# Interface mutations in a minibinder against an Hpt domain-containing protein

The target is an Hpt domain-containing protein from Candidatus Kryptonia, possibly a single domain of it. Its site is mostly helical and combines hydrophobic side chains with a stretch rich in glycine and serine.

Target sequence: MSATSDDFNLKNLQKIFLSIAEKKAKQMMEAIELKNFDLVKLYAHQLKGSGGSYGFSRITEISSQIEQKCIQNSCDEVIKLVQELHNLIDKLKQEICSE

Starting 87-residue binder: NELEEEIEEEIEELEEEIEEATPSQIGRTLRKIVRAVRRVKRNKSLSKRARRKAKRLAYKFLLKNADNPFSPEAQKYVKELYEFLQQ

Predicted starting complex, target first:
Amino acid sequence: MSATSDDFNLKNLQKIFLSIAEKKAKQMMEAIELKNFDLVKLYAHQLKGSGGSYGFSRITEISSQIEQKCIQNSCDEVIKLVQELHNLIDKLKQEICSE
Amino acid sequence: NELEEEIEEEIEELEEEIEEATPSQIGRTLRKIVRAVRRVKRNKSLSKRARRKAKRLAYKFLLKNADNPFSPEAQKYVKELYEFLQQ
Repeated sequence: MSATSDDFNLKNLQKIFLSIAEKKAKQMMEAIELKNFDLVKLYAHQLKGSGGSYGFSRITEISSQIEQKCIQNSCDEVIKLVQELHNLIDKLKQEICSE
Repeated sequence: NELEEEIEEEIEELEEEIEEATPSQIGRTLRKIVRAVRRVKRNKSLSKRARRKAKRLAYKFLLKNADNPFSPEAQKYVKELYEFLQQ
């Protein structure tokens, strides 16, 4: 009896997304060092849009907060939130790989 | 049947379009794919083969465009494709 599989590798899509999100979070940290908060806002806007598409609503929530704090020029809060985002992504990557 | 063949041909054409689409065209390609997926979902008498081809199409698009910074409006379509793969 052969198992029918309509399953596509959904974890693979999520892993790819998390790898891209990790890169963007690191780029946000680099942009902060260069005081380029427009670039931080851009990456946050992108992750806000894409996080929900792959079922990572917490990424969308933090990214939305980062974008808002960039608009408000609340630099210390942006730094804290970008670190939170990076930590969240790292945790999510570990969880998806331990399944 | 003729409907199933028509849908499968559309899917095959869209698979090729994914490979050839430029950045300016990819939003249009996404909308065409979503329309094809909705057509498959609406027609429940279609074979497992047709449904699998539609899922392969959606998967191919998402894989190739994983880092595309789609607009918020277009992200709703991306989400629709991902949810289709879960069904």

All structures and effects on binding are computed with a model, not measured. Each trial mutates the running best and is compared with it. Residues belong to the binder unless identified as the target's.

## Trial 1: K53L+Y59F+Y82R

K53 has no stable target contact. Y59, in helix 3, touches target F8, N9 and L13. Y82, in helix 4, meets target L10, L13 and Y54 and hydrogen-bonds to target Q14. The mutations are predicted to diminish binding greatly. No reliable complex emerges, leaving the cause unresolved.

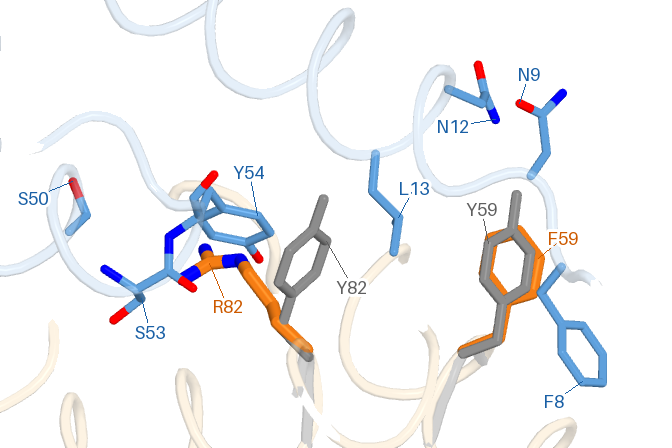
Y59F+Y82R overlaid on the earlier pose near target F8, L13 and Y54, with old side chains gray, new ones orange and target residues blue. Only one of the repeated predictions is pictured each time, with dashes for its possible hydrogen bonds; the description keeps to bonds found in a majority of the models.

## Trial 2: N68R+S71P

Neither loop residue, N68 or S71, touches the target consistently. Predicted binding diminishes. The replacements make no lasting contacts either, so the interface offers no explanation.

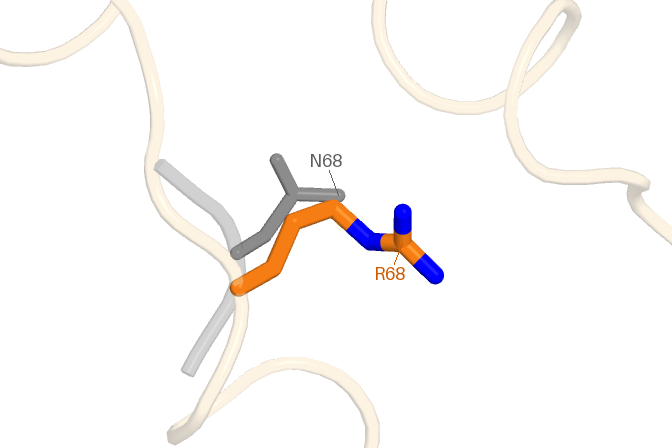
N68R, with no target residue near enough to draw.

## Trial 3: R56L+L62N+L85A

In helix 3, R56 rests on target F8 and L62 on target L13, while L85 in helix 4 meets target F8 and L10. Binding is predicted to diminish sharply. The binder's placement becomes uncertain, perhaps because polar asparagine and small alanine cover this hydrophobic patch poorly.

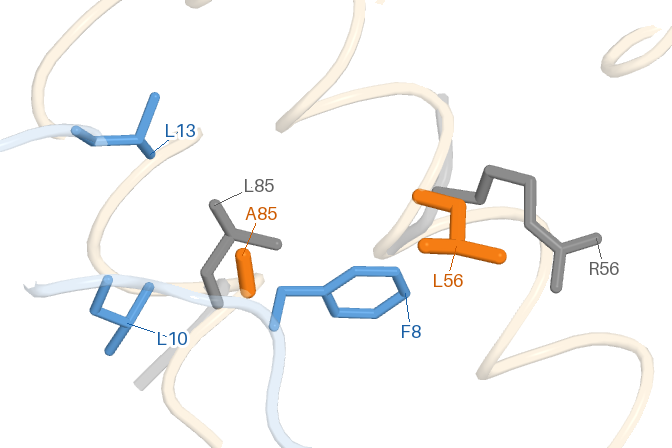
R56L+L85A overlaid on the earlier pose beside target F8, L10 and L13.

## Trial 4: Q75Y+K79Y+L85V

Along helix 4, Q75 touches target G49 and S50 and hydrogen-bonds to target S53, which K79 also contacts. L85 covers target F8 and L10. The model predicts greatly diminished binding and finds no dependable pose. Two bulky rings may fit badly where the helix approaches small target residues.

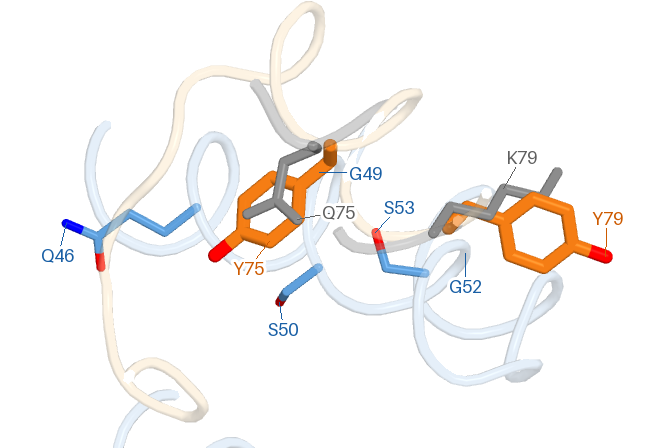
Q75Y+K79Y near target G49, S50 and S53.

## Trial 5: D67E+L85A

Loop residue D67 lies against target I20, and L85 against target F8 and L10. This pair is predicted to diminish binding severely, leaving no well-defined complex. L85A also appears in trial 3, suggesting that leucine's bulk matters, though neither trial isolates it.

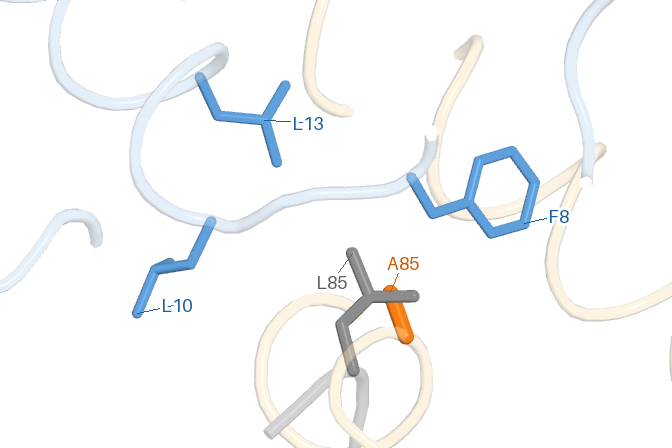
L85A beside target F8, L10 and L13.

## Trial 6: K55E+L62I

From helix 3, K55 contacts target F8 and L62 contacts target L13. Computed binding diminishes steeply, and the pose is unreliable. Glutamate may be repelled by target D6 and D7, or β-branched isoleucine may fit poorly.

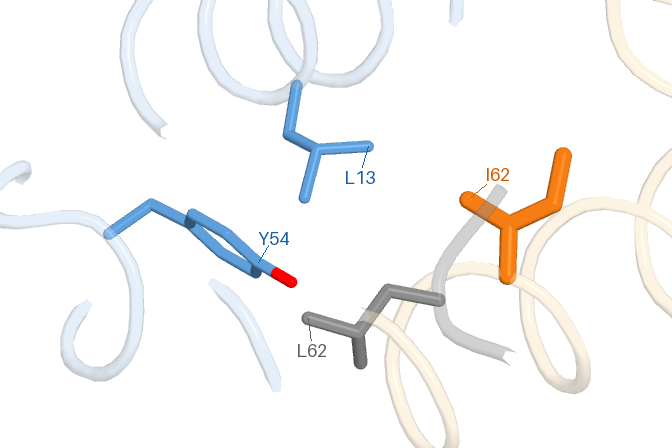
L62I with target L13 and Y54.

## Trial 7: L62F+L63I

Both leucines sit in helix 3 against target L13. Replacing them is predicted to diminish binding. Both new residues retain that contact, and F62 also reaches target Y54. However, V78 leaves target Y54, and Q75 loses target S50 and its backbone hydrogen bond to target S53. The altered packing may displace helix 4.

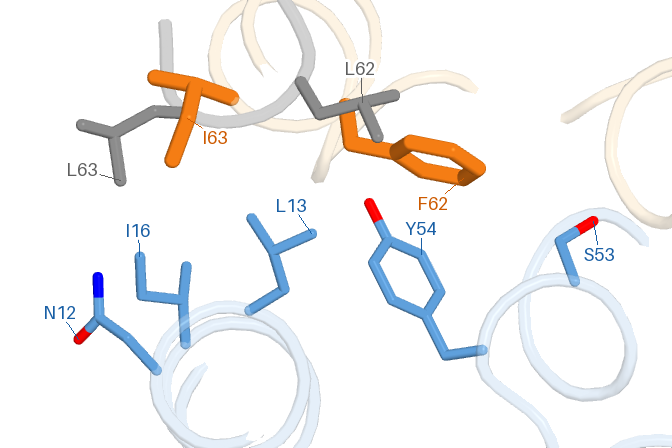
L62F+L63I near target L13, I16 and Y54.

## Trial 8: K55W+Y82I

K55 touches target F8, while Y82 spans target L10, L13, Q14 and Y54. The prediction is for much diminished binding, with no settled placement. Isoleucine lacks tyrosine's reach and hydrogen-bonding group, a plausible cause, although the large tryptophan could also interfere.

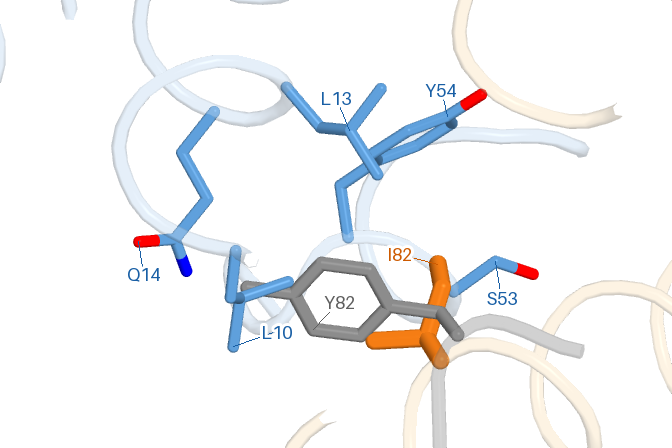
Y82I facing target L10, Q14 and Y54.

## Trial 9: L63A+P72E

L63 contacts target L13, and P72, in helix 4, only grazes target H45. The pair is predicted to boost binding greatly, and this variant replaces the starting design as the running best.

A63 merely brushes target L13 and I16, and E72 has no stable contact. Elsewhere, Y82 stops packing against target Q14, but L62 and A66 now meet target Y54, with L62 adding a backbone hydrogen bond. The smaller alanine may let helix 3 settle closer, although removing the proline could also contribute.

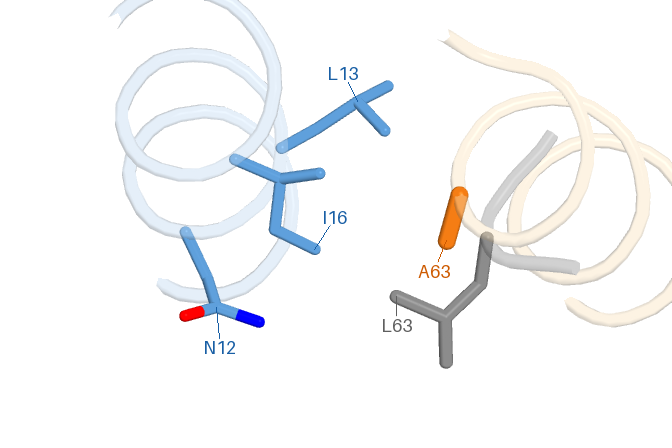
L63A beside target N12, L13 and I16.

## Trial 10: D67Y+P69F+Y82F

D67 touches target I20 and now forms a salt bridge with target K24. Nearby P69 meets target Q46, and Y82 hydrogen-bonds to target Q14 and the target Y54 backbone. Predicted binding is strongly diminished.

The new rings still touch the target, but those polar interactions disappear, as do the contacts of L62 and A66 with target Y54. Aromatic packing apparently cannot replace them.

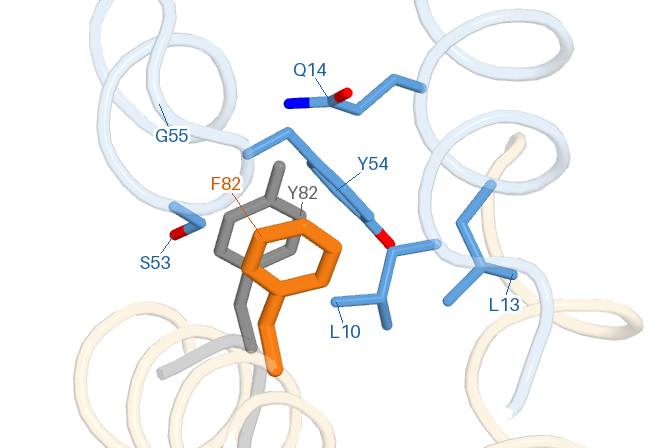
Y82F near target L10, Q14 and Y54.

## Trial 11: Y59F+N68R+Y82R

Y59 touches target N9 and L13 and hydrogen-bonds to target N12. N68 has no steady partner. Besides its hydrogen bonds, Y82 contacts target L10, L13 and S53 through G55. Together the mutations are predicted to boost binding, and all three enter the running best.

F59 spreads across target F8, N12, L13 and I16, a largely nonpolar surface that should suit phenylalanine. R82 keeps much of the tyrosine's packing and hydrogen-bonds to the target S53 backbone, while R68 skims target K24 and S50. D67 trades its salt bridge with target K24 for a backbone hydrogen bond. Y59F+Y82R also appears in trial 1, so its effect probably depends on the accompanying residues.

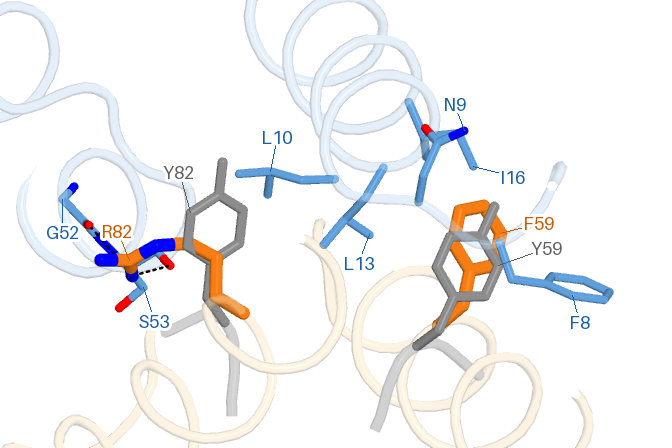
Y59F+Y82R with target F8, L13, I16 and S53.

## Trial 12: F59V+Q86I

F59 covers target F8, N12, L13 and I16, and Q86, late in helix 4, touches target L10. Modelled binding diminishes greatly, and no trustworthy pose remains. Valine is probably too short to replace the ring, though Q86I may share responsibility.

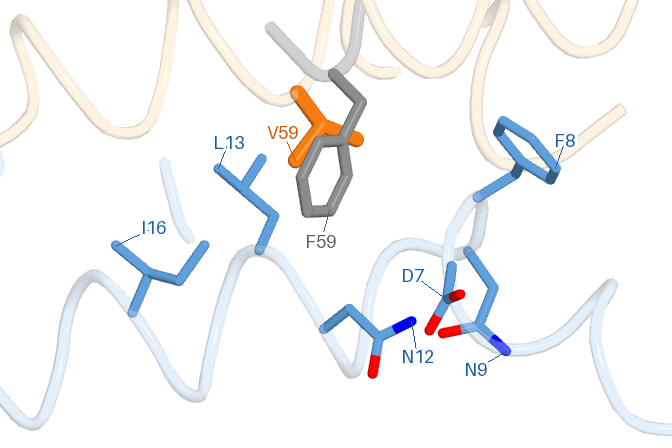
F59V beside target F8, N12, L13 and I16.

## Trial 13: L3I+F59Y+R68A

L3, in helix 1, has no consistent target contact. F59 occupies the patch around target L13, and R68 lightly touches target K24 and S50. This set is predicted to diminish binding sharply. The complex is too uncertain for contacts to explain why, and earlier designs dock with Y59.

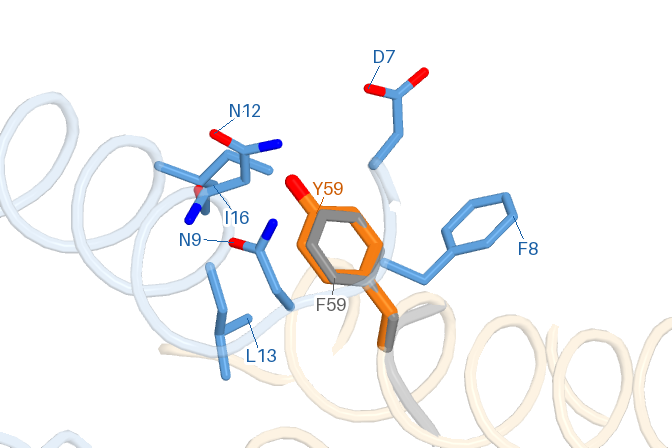
F59Y overlaid on the earlier pose near target F8, N12 and L13.

## Trial 14: R52L+V78L

R52, in helix 3, grazes target F8, while V78, in helix 4, rests on target S53. Binding is expected to diminish greatly. L52 engages target S5, D6 and F8, but L78 scarcely reaches target S53. F70 also loses target Y54, and L85 loses target L10. Contacts gained at the rim seem not to offset a disturbed center.

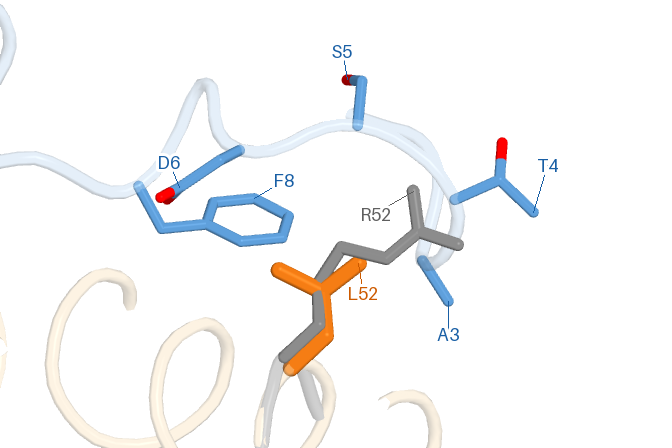
R52L alongside target S5, D6 and F8.

## Trial 15: L62K+A66L+L85F

L62 touches target L13 and makes a backbone hydrogen bond with target Y54, which loop residue A66 also contacts. L85 meets target N9 and L10. These mutations are predicted to diminish binding severely, without a credible pose. A buried lysine charge or crowding by the larger side chains could be responsible.

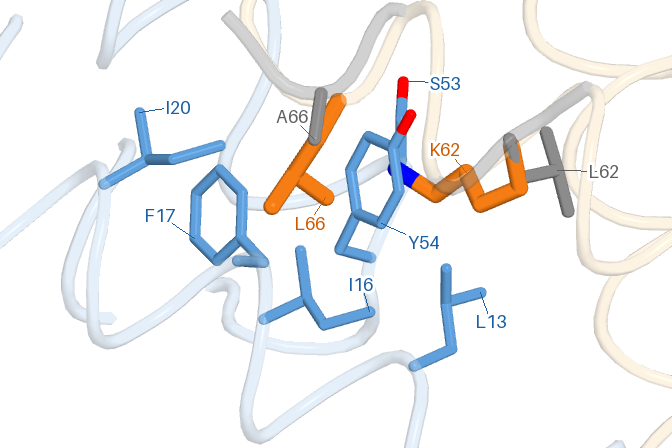
L62K+A66L overlaid on the earlier pose near target L13, F17 and Y54.

## Trial 16: F59Y+R82Y

F59 contacts target F8, N12, L13 and I16, and R82 contacts target L10 and S53 through G55. Restoring both tyrosines is predicted to diminish binding.

Y82 regains its earlier hydrogen bonds, but Y59 packs only against target N9 and L13, and R56 leaves target F8. Because R68 stays, the comparison supports F59 and R82 as a pair, possibly through phenylalanine's broader packing.

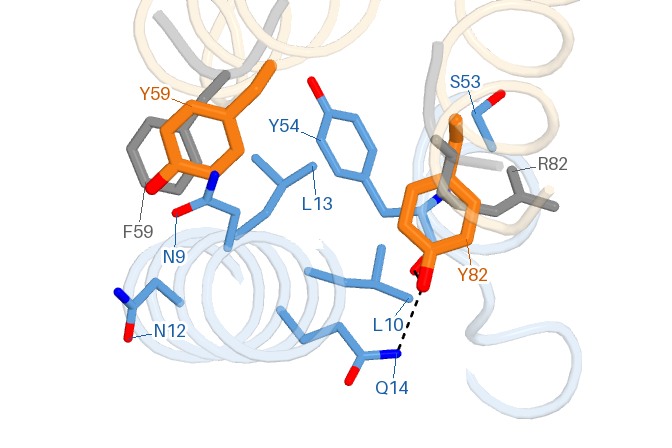
F59Y+R82Y with target N9, L13, Q14 and Y54.

## Final design and target preferences

The best design overall comes from trial 11. It carries Y59F+L63A+N68R+P72E+Y82R and is predicted to bind far better than the start.

Final sequence: NELEEEIEEEIEELEEEIEEATPSQIGRTLRKIVRAVRRVKRNKSLSKRARRKAKRLAFKFLAKNADRPFSEEAQKYVKELREFLQQ

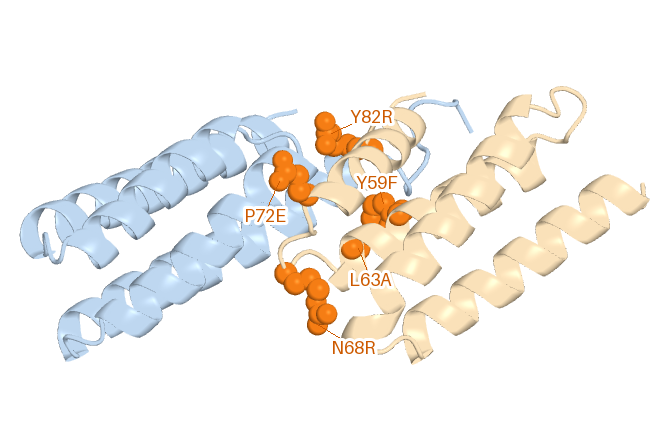
The final complex, with the target pale blue, the binder pale orange and side chains differing from the start as orange spheres.

The predictions favor nonpolar coverage of target F8, L10, L13 and I16, supplied by F59, L62 and L85 and flanked by R56 and Q86. They also favor a close approach to target Y54 by L62, A66 and F70, seen with a small alanine at 63 and glutamate at 72. Position 82 appears to suit a long, hydrogen-bonding side chain, with arginine preferred alongside F59 in the final background. D67 supplies a polar link to target K24, while compact P69 and V78 fit against target G49 and S53, respectively.

Disfavored designs replace L62 or L85, shorten residue 59 or 82, or add bulk at 66, 67, 69, 75, 78 or 79. Since every trial combines mutations, these preferences at individual positions remain inferences.